Scientist: What surface does the binder cover on this bacterial transglycosylase SLT domain-containing protein?

Colleague: A patch of helix and neighbouring loops that mixes greasy side chains with charged ones. The structures and outcomes here are all computed predictions, untested by experiment.

Scientist: The target sequence is: MEAQPEAEQEPELLYDVPMSDELQRYIREQAERQDVPFEIALAVIERESSYQPDAVSDTGDFGLMQINICNHRWLYEELGITDVMDPEQNIEAGLYILGQAFQKYDDPDKALMAYNMGDSGMKSAWSKGQHSSKYSRAVIETAQALKRKEH

The starting design, an 88-residue minibinder, is: MPDLSPADRTPEQERLIERAFDLQERLFGGARRDELRRIAEELFGGEGAYGIVAAVVLRIPFDSEENLEILVRMLERLNELFEEARRR

A model of the two together, with the target as the first chain:
């Protein structure tokens, strides 16, 4: 007979990353809500902040997903984000933004470039023949590496 | 404390919210970022001061009237310091 009830049911997919299981579950829930692959979400967080919820850049990027200050007003008004440094609020905001890029662009490199450098920056790079960036390739490679180590 | 949702805001809460975002745009918006970064480095000493100041201020969340009042007061004082430094 099975050793434990949880072993009989498929365990939820979680990776060995430096965050609590609770926060990782929240990330998975938000990624699913926004139609972002879970491994891409984790890879973006790793690339943006190295999983540090208190990360701040010199250009006004905040928290796990490095939300730029230029987004704070509309995030407050549209999503009710009151504290971009709160891990869950940062994740909600960041995956909403990333999800919009993935909804708008079918190509993962294009979507990730849009997230990282903005629509205008991505379109400028794309028009010059730059169909990936160091950022987009690193995120995709990290996501693939996570999937190879799953379970 | 009153709920800050759009449907439930008082006129004073609405003024505080609008004031806070106006000041945030003046201090941390992209248009004058390089000038204000230089001023922040002069006022508060050293590379990265601008980001550190932004981080400290933005840890005050928009989740209550009390926090909004604190945030606006800090932003107003920072704006005064930056404007004084610009006149030198």
């Amino acid at each position: 007979m099975e050793a434990q009830p949880e072993a009989e049911q498929e365990p939820e997919l979680l990776y060995d990353v430096p965050m609590s299981d609770e926060l990782q579950r929240y990330i998975r829930e938000q990624a699913e809500r926004q139609d972002v692959p879970f491994e891409i979400a984790l890879a973006v967080i790793e690339r943006e902040s190295s999983y540090q919820p208190d990360a701040v850049s010199d250009t006004g990027d905040f928290g796990l997903m490095q939300i730029n200050i230029c987004n704070h007003r509309w995030l407050y008004e549209e999503l009710g984000i009151t504290d971009v440094m709160d891990p869950e609020q940062n994740i909600e905001a960041g995956l909403y933004i990333l999800g919009q890029a993935f909804q708008k662009y079918d190509d993962p490199d294009k979507a990730l470039m849009a997230y990282n450098m903005g629509d205008s920056g991505m379109k400028s790079a794309w028009s010059k023949g730059q169909h990936s960036s160091k950022y987009s390739r690193a995120v995709i490679e990290t996501a693939q590496a996570l999937k190879r180590k799953e379970h | 404390m009153p709920d800050l949702s759009p449907a439930d805001r008082t006129p004073e809460q609405e003024r505080l919210i609008e004031r806070a975002f106006d000041l945030q745009e003046r201090l941390f918006g992209g248009a004058r970022r390089d000038e204000l970064r230089r001023i922040a480095e002069e006022l508060f000493g050293g590379e990265g001061a601008y980001g550190i100041v932004a981080a400290v201020v933005l840890r005050i969340p928009f989740d209550s009237e009390e926090n909004l009042e604190i945030l606006v007061r800090m932003l107003e004082r920072l704006n005064e310091l930056f404007e004084e430094a610009r006149r030198r």

In the first trial, could Glu18→Asp, in the binder's first helix, boost affinity?

Colleague: No, predicted binding stays about level. Glu18 forms a salt bridge with the target's Arg73. The shorter Asp trades that for a backbone hydrogen bond and sits near the like-charged target Glu77, while the pose shifts.

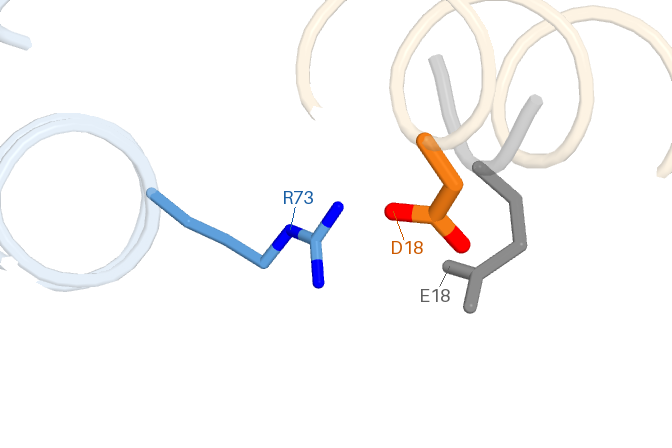
Glu18→Asp beside target Arg73, with the old side chain gray, the new one orange and target residues blue. Dashes in these pictures mark polar contacts in a single prediction; the description keeps to bonds found in a majority of the models.

Scientist: What verdict would you give Phe21→Val with Leu58→Tyr, in the first and third helices?

Colleague: Unfavourable; predicted binding goes down. Originally, Phe21 rests against the target's Arg73 and Tyr76, and Leu58 against its Phe62 and Ile69. The variant has no reliable placement, so I cannot assign blame to either swap.

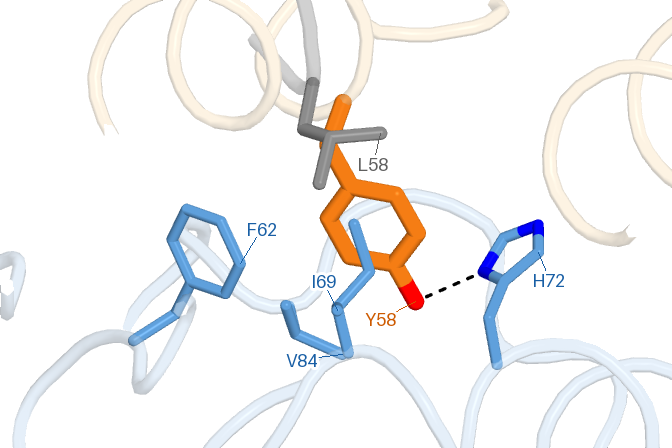
Leu58→Tyr among target Phe62, Ile69, His72 and Val84.

Scientist: If Phe21→Ile went in alone, would the complex be more or less stable?

Colleague: Less stable, by prediction, and again the pose is uncertain. Ile is also hydrophobic, so I infer that the target's Arg73 and Tyr76 prefer a broad, flat ring to a branched chain.

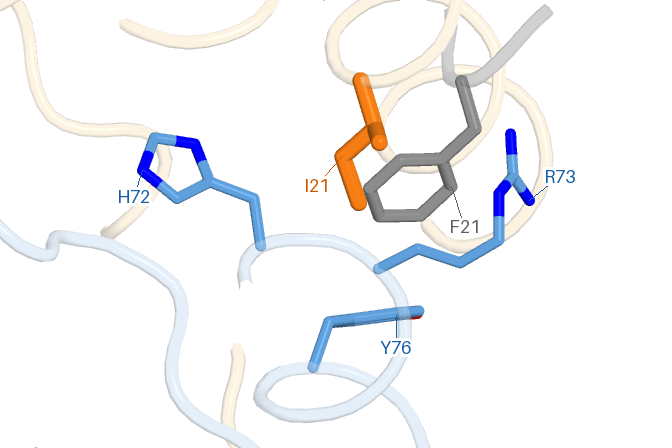
Phe21→Ile beside target His72, Arg73 and Tyr76.

Scientist: After Ala54→Ser, in the third helix, does the binder hold more or less tightly?

Colleague: Apparently neither; modelled binding looks unchanged. Ala54 nestles against the target's Phe62, whereas the more polar Ser only grazes that ring and target Val56. The pose shifts, and new salt bridges from binder Glu25 and Arg37 may offset the lost contacts.

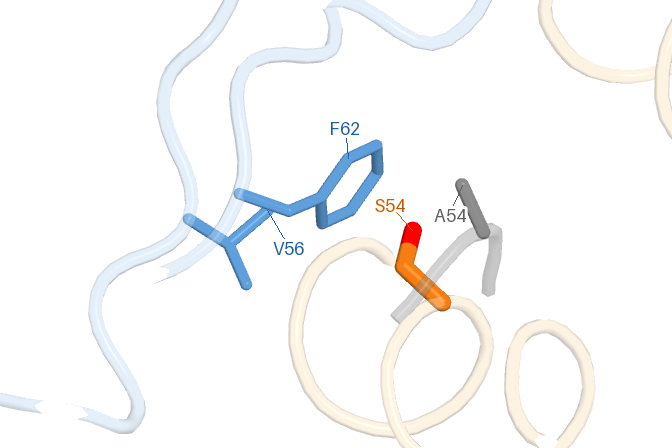
Ala54→Ser near target Val56 and Phe62.

Scientist: Does Phe28→Tyr, in the first helix, favour binding or disfavour it?

Colleague: Neither, the predictions suggest. Phe28 leans on the target's Ile69, while Tyr merely brushes Ile69 and Gly60 in a shifted pose. Its hydroxyl finds no evident partner.

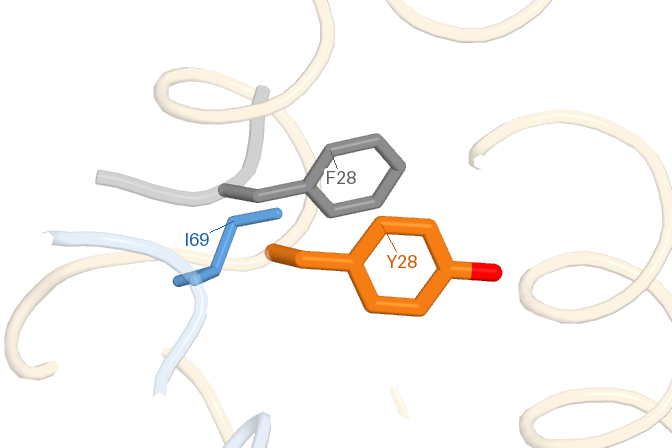
Phe28→Tyr next to target Ile69.

Scientist: Could Arg37→Lys with Ala55→Tyr, in the second and third helices, strengthen binding?

Colleague: No, it is expected to stay level. Arg37 hydrogen-bonds to the backbone of the target's Asp58, and Lys forms a salt bridge with that residue instead. Tyr55 keeps alanine's contact with target Val56 and adds Asp54 and Met85, yet the pair brings no clear benefit.

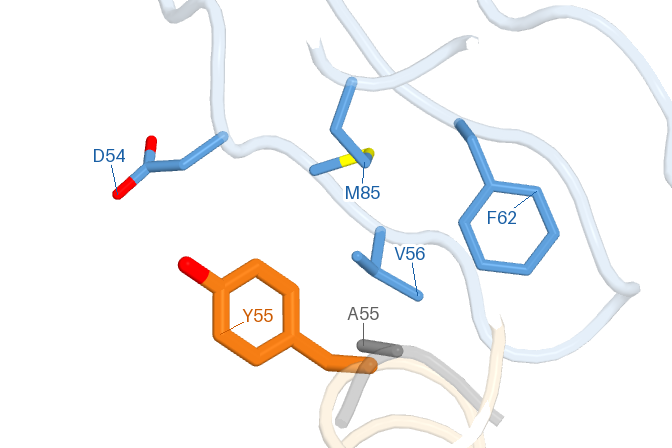
Ala55→Tyr among target Asp54, Val56, Phe62 and Met85.

Scientist: How would you judge Phe21→Ile combined with Pro61→Met, in the loop after the third helix?

Colleague: Unfavourable; computed binding drops, with no dependable pose. Pro61 only skims the target's Thr82 and Asp83 to begin with. Losing the Phe21 ring is already harmful alone, so we learn little about Met.

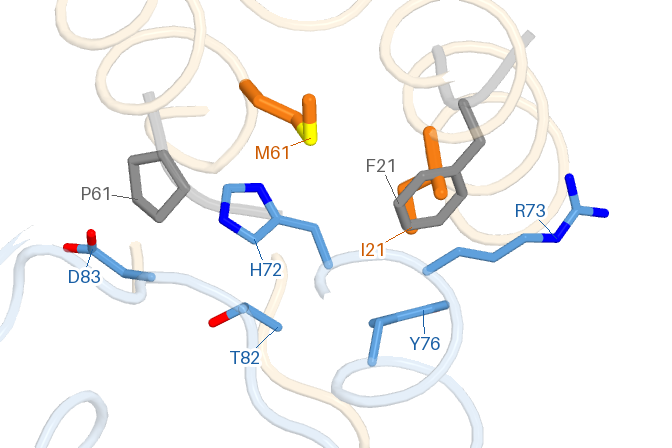
Phe21→Ile and Pro61→Met with target His72, Arg73, Tyr76, Thr82 and Asp83.

Scientist: With Phe62→Leu in that same binder loop, is the complex more or less stable?

Colleague: More stable, as modelled, so this becomes the working design. Leu keeps the packing against target Tyr76 and the backbone pairing with target Thr82. It gives up packing on Thr82 but adds a backbone hydrogen bond to Tyr76. Perhaps the smaller side chain lets the loop settle better.

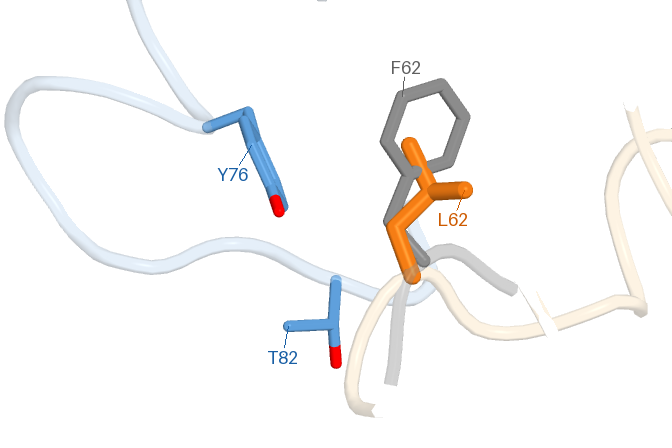
Binder Phe62→Leu beside target Tyr76 and Thr82.

Scientist: After Phe28→Leu and Arg33→Glu, the latter in a loop, is binding tighter or looser?

Colleague: Much looser, the prediction says. Leu28 loses the hold Phe has on target Ile69. In the working design, Arg33 lies against the target's Asp58 and Thr59 and hydrogen-bonds to the Asp58 backbone. Glu loses that bond and puts one negative charge beside another.

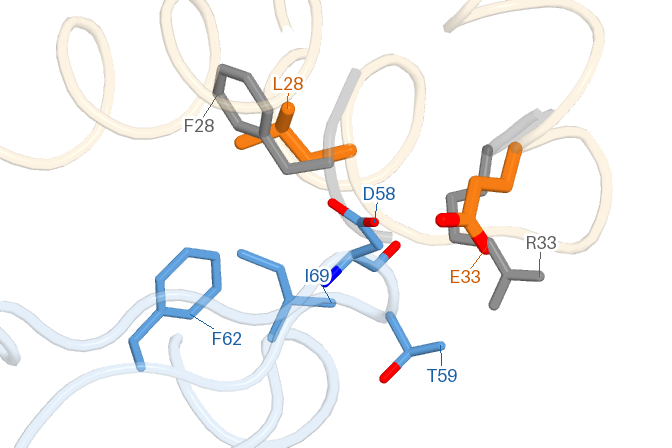
Arg33→Glu and Phe28→Leu with target Asp58, Thr59, Phe62 and Ile69.

Scientist: Does Arg33→Glu by itself favour binding or disfavour it?

Colleague: It is predicted to disfavour it, though less severely. Glu33 loses arginine's contacts with target Asp58 and hardly reaches Thr59. An acid seems ill suited to this acidic loop, and Leu28 apparently deepens the loss when they are paired.

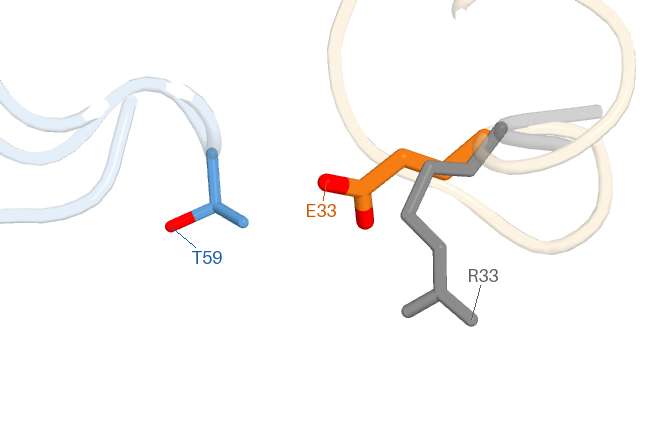
Arg33→Glu near target Thr59, with the old binder laid onto the new pose.

Scientist: Could Leu58→Val, in the third helix, raise affinity?

Colleague: Yes, predicted affinity rises, and Val58 joins the working design. Just before this swap, Leu58 packs only against the target's Phe62. Val reaches Phe62, Ile69, His72 and Val84, while binder Gln24 gains contacts with Ile69 and His72. A compact side chain may let the surfaces close together.

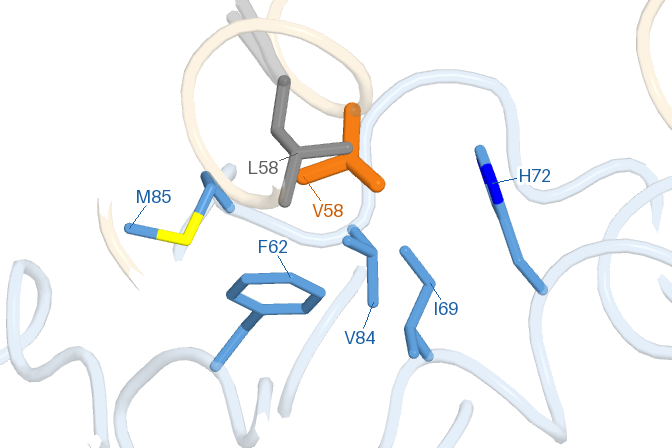
Leu58→Val among target Phe62, Ile69, His72, Val84 and Met85.

Scientist: What is your verdict on Glu18→Gln with Pro61→Asn?

Colleague: Favourable; modelled binding goes up, and both swaps are carried forward. Neutral Gln18 replaces the salt bridge with hydrogen bonds to the target's Arg73 and Glu77, since an amide can both accept and donate. Asn61 packs against target Thr82 and pairs backbones with it, where Pro scarcely touches. The pose also shifts, bringing binder Glu14 onto target Tyr76. This trial cannot divide the credit.

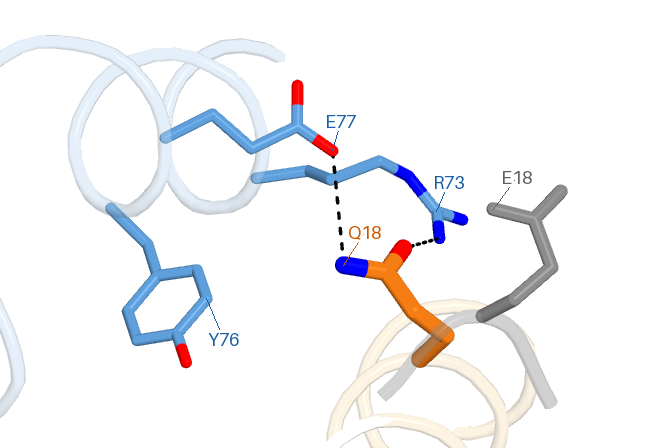
Glu18→Gln beside target Arg73, Tyr76 and Glu77.

Scientist: If Glu25→Trp went into the first helix, would the complex be more or less stable?

Colleague: About equally stable, by prediction. Glu25's salt bridge with target Arg73 gives way to Trp packing on the target's Ile69 and Cys70, seemingly an even trade.

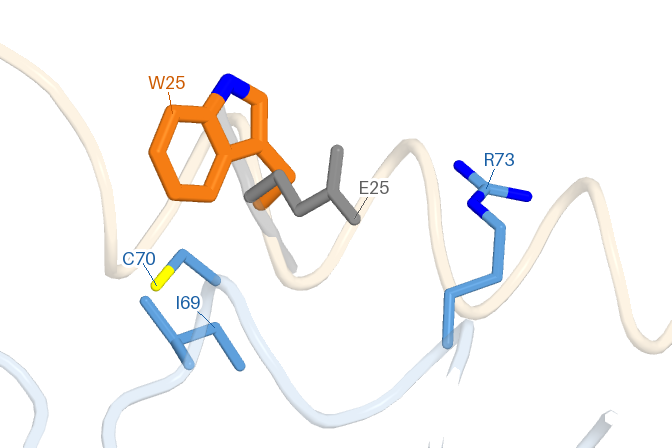
Glu25→Trp near target Ile69, Cys70 and Arg73.

Scientist: After Ile52→Ala, in the third helix, together with Asn61→Pro, is the hold stronger or weaker?

Colleague: Far weaker, in the model. Pro61 loses the backbone bond to target Thr82, and the pose moves, pulling binder Glu14 off target Tyr76. Neither Ile52 nor Ala52 makes lasting contact with the target.

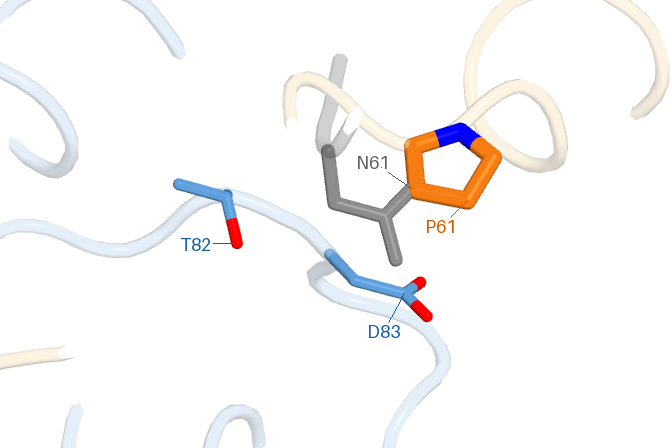
Asn61→Pro beside target Thr82 and Asp83.

Scientist: Does Asn61→Pro alone favour binding or disfavour it?

Colleague: It disfavours predicted binding, though less than the pair does. The bond to target Thr82 disappears again, plausibly because proline has no backbone NH to donate and stiffens the loop. So Asn61 matters in this design. The extra penalty with Ala52 might reflect poorer packing within the binder.

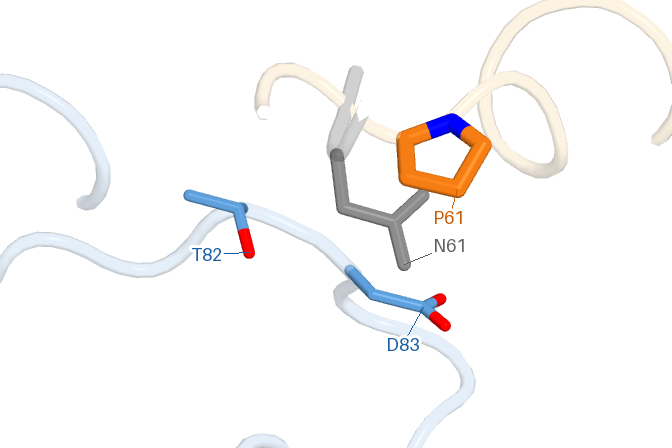
The single swap Asn61→Pro near target Thr82 and Asp83.

Scientist: Could Phe28→Leu with the loop swap Arg32→Lys improve binding?

Colleague: No, it is expected to stay about level. Phe28 now touches the target's Phe62 and Ile69, and Leu retains Ile69. Lys32 loses only arginine's glancing contact with target Asp58 and Thr59. Leu28 thus looks tolerable here, unlike earlier alongside Glu33.

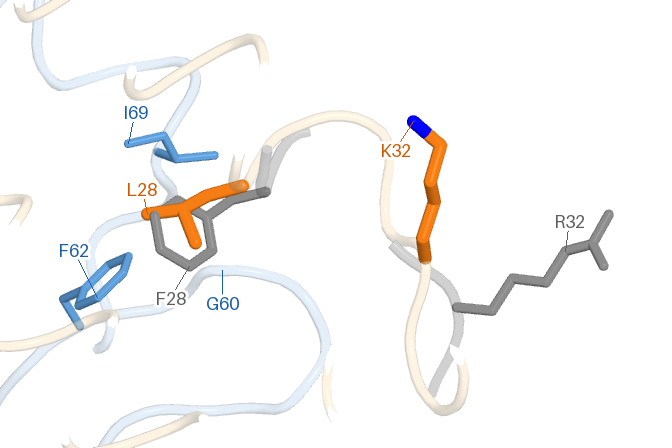
Phe28→Leu and Arg32→Lys with target Gly60, Phe62 and Ile69.

Scientist: What verdict goes to Gly30→Lys, in a loop, with Val53→Ala, in the third helix?

Colleague: Unfavourable; computed binding falls. Neither position steadily touches the target before or after, so direct contacts do not explain it. Elsewhere, binder Gln18 loses target Glu77 and binder Val58 loses target His72, hinting at an indirect effect.

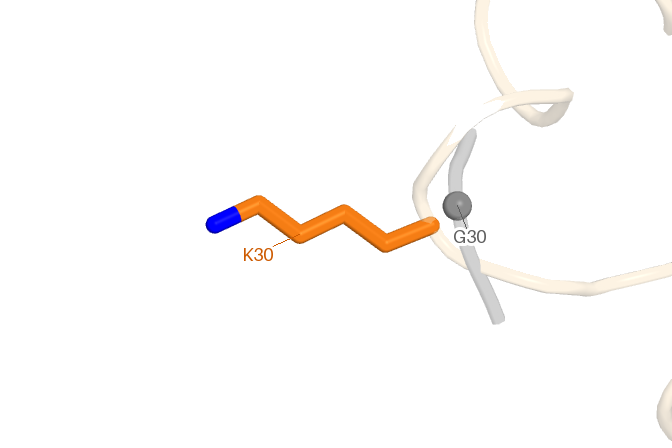
Gly30→Lys, with no target residue close enough to be drawn.

Scientist: Which design comes out best overall?

Colleague: The one carrying Glu18→Gln, Leu58→Val, Pro61→Asn and Phe62→Leu. It is predicted to bind far better than the starting design, with a confidently modelled interface.

Its sequence is: MPDLSPADRTPEQERLIQRAFDLQERLFGGARRDELRRIAEELFGGEGAYGIVAAVVVRINLDSEENLEILVRMLERLNELFEEARRR

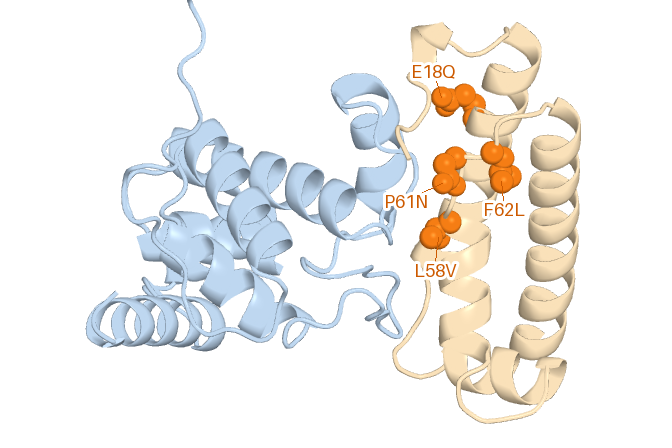
The whole final complex, with the target pale blue, the binder pale orange and the side chains that differ from the start as orange spheres.

Scientist: So what does this target want from a binder?

Colleague: The predictions favour an aromatic ring at binder position 21, against the target's His72, Arg73 and Tyr76, and a compact hydrophobic residue at 58, against its Phe62 and His72. They favour Leu over Phe at binder 62, and a residue such as Asn at 61 whose backbone can pair with target Thr82.

Around that core, binder Gln18 suits the target's oppositely charged Arg73 and Glu77, though its contribution is never isolated. Binder Phe28 covers target Ile69, and binder Arg37 and Arg59 meet target Asp58 and Asp83. Binder positions 25, 54 and 55 appear more forgiving.

The predictions argue against a branched aliphatic residue at binder 21, proline at 61 and an acid at 33. They also suggest caution in trimming Ile52 or Val53, since both variants that do so fare worse, although each carries a second swap.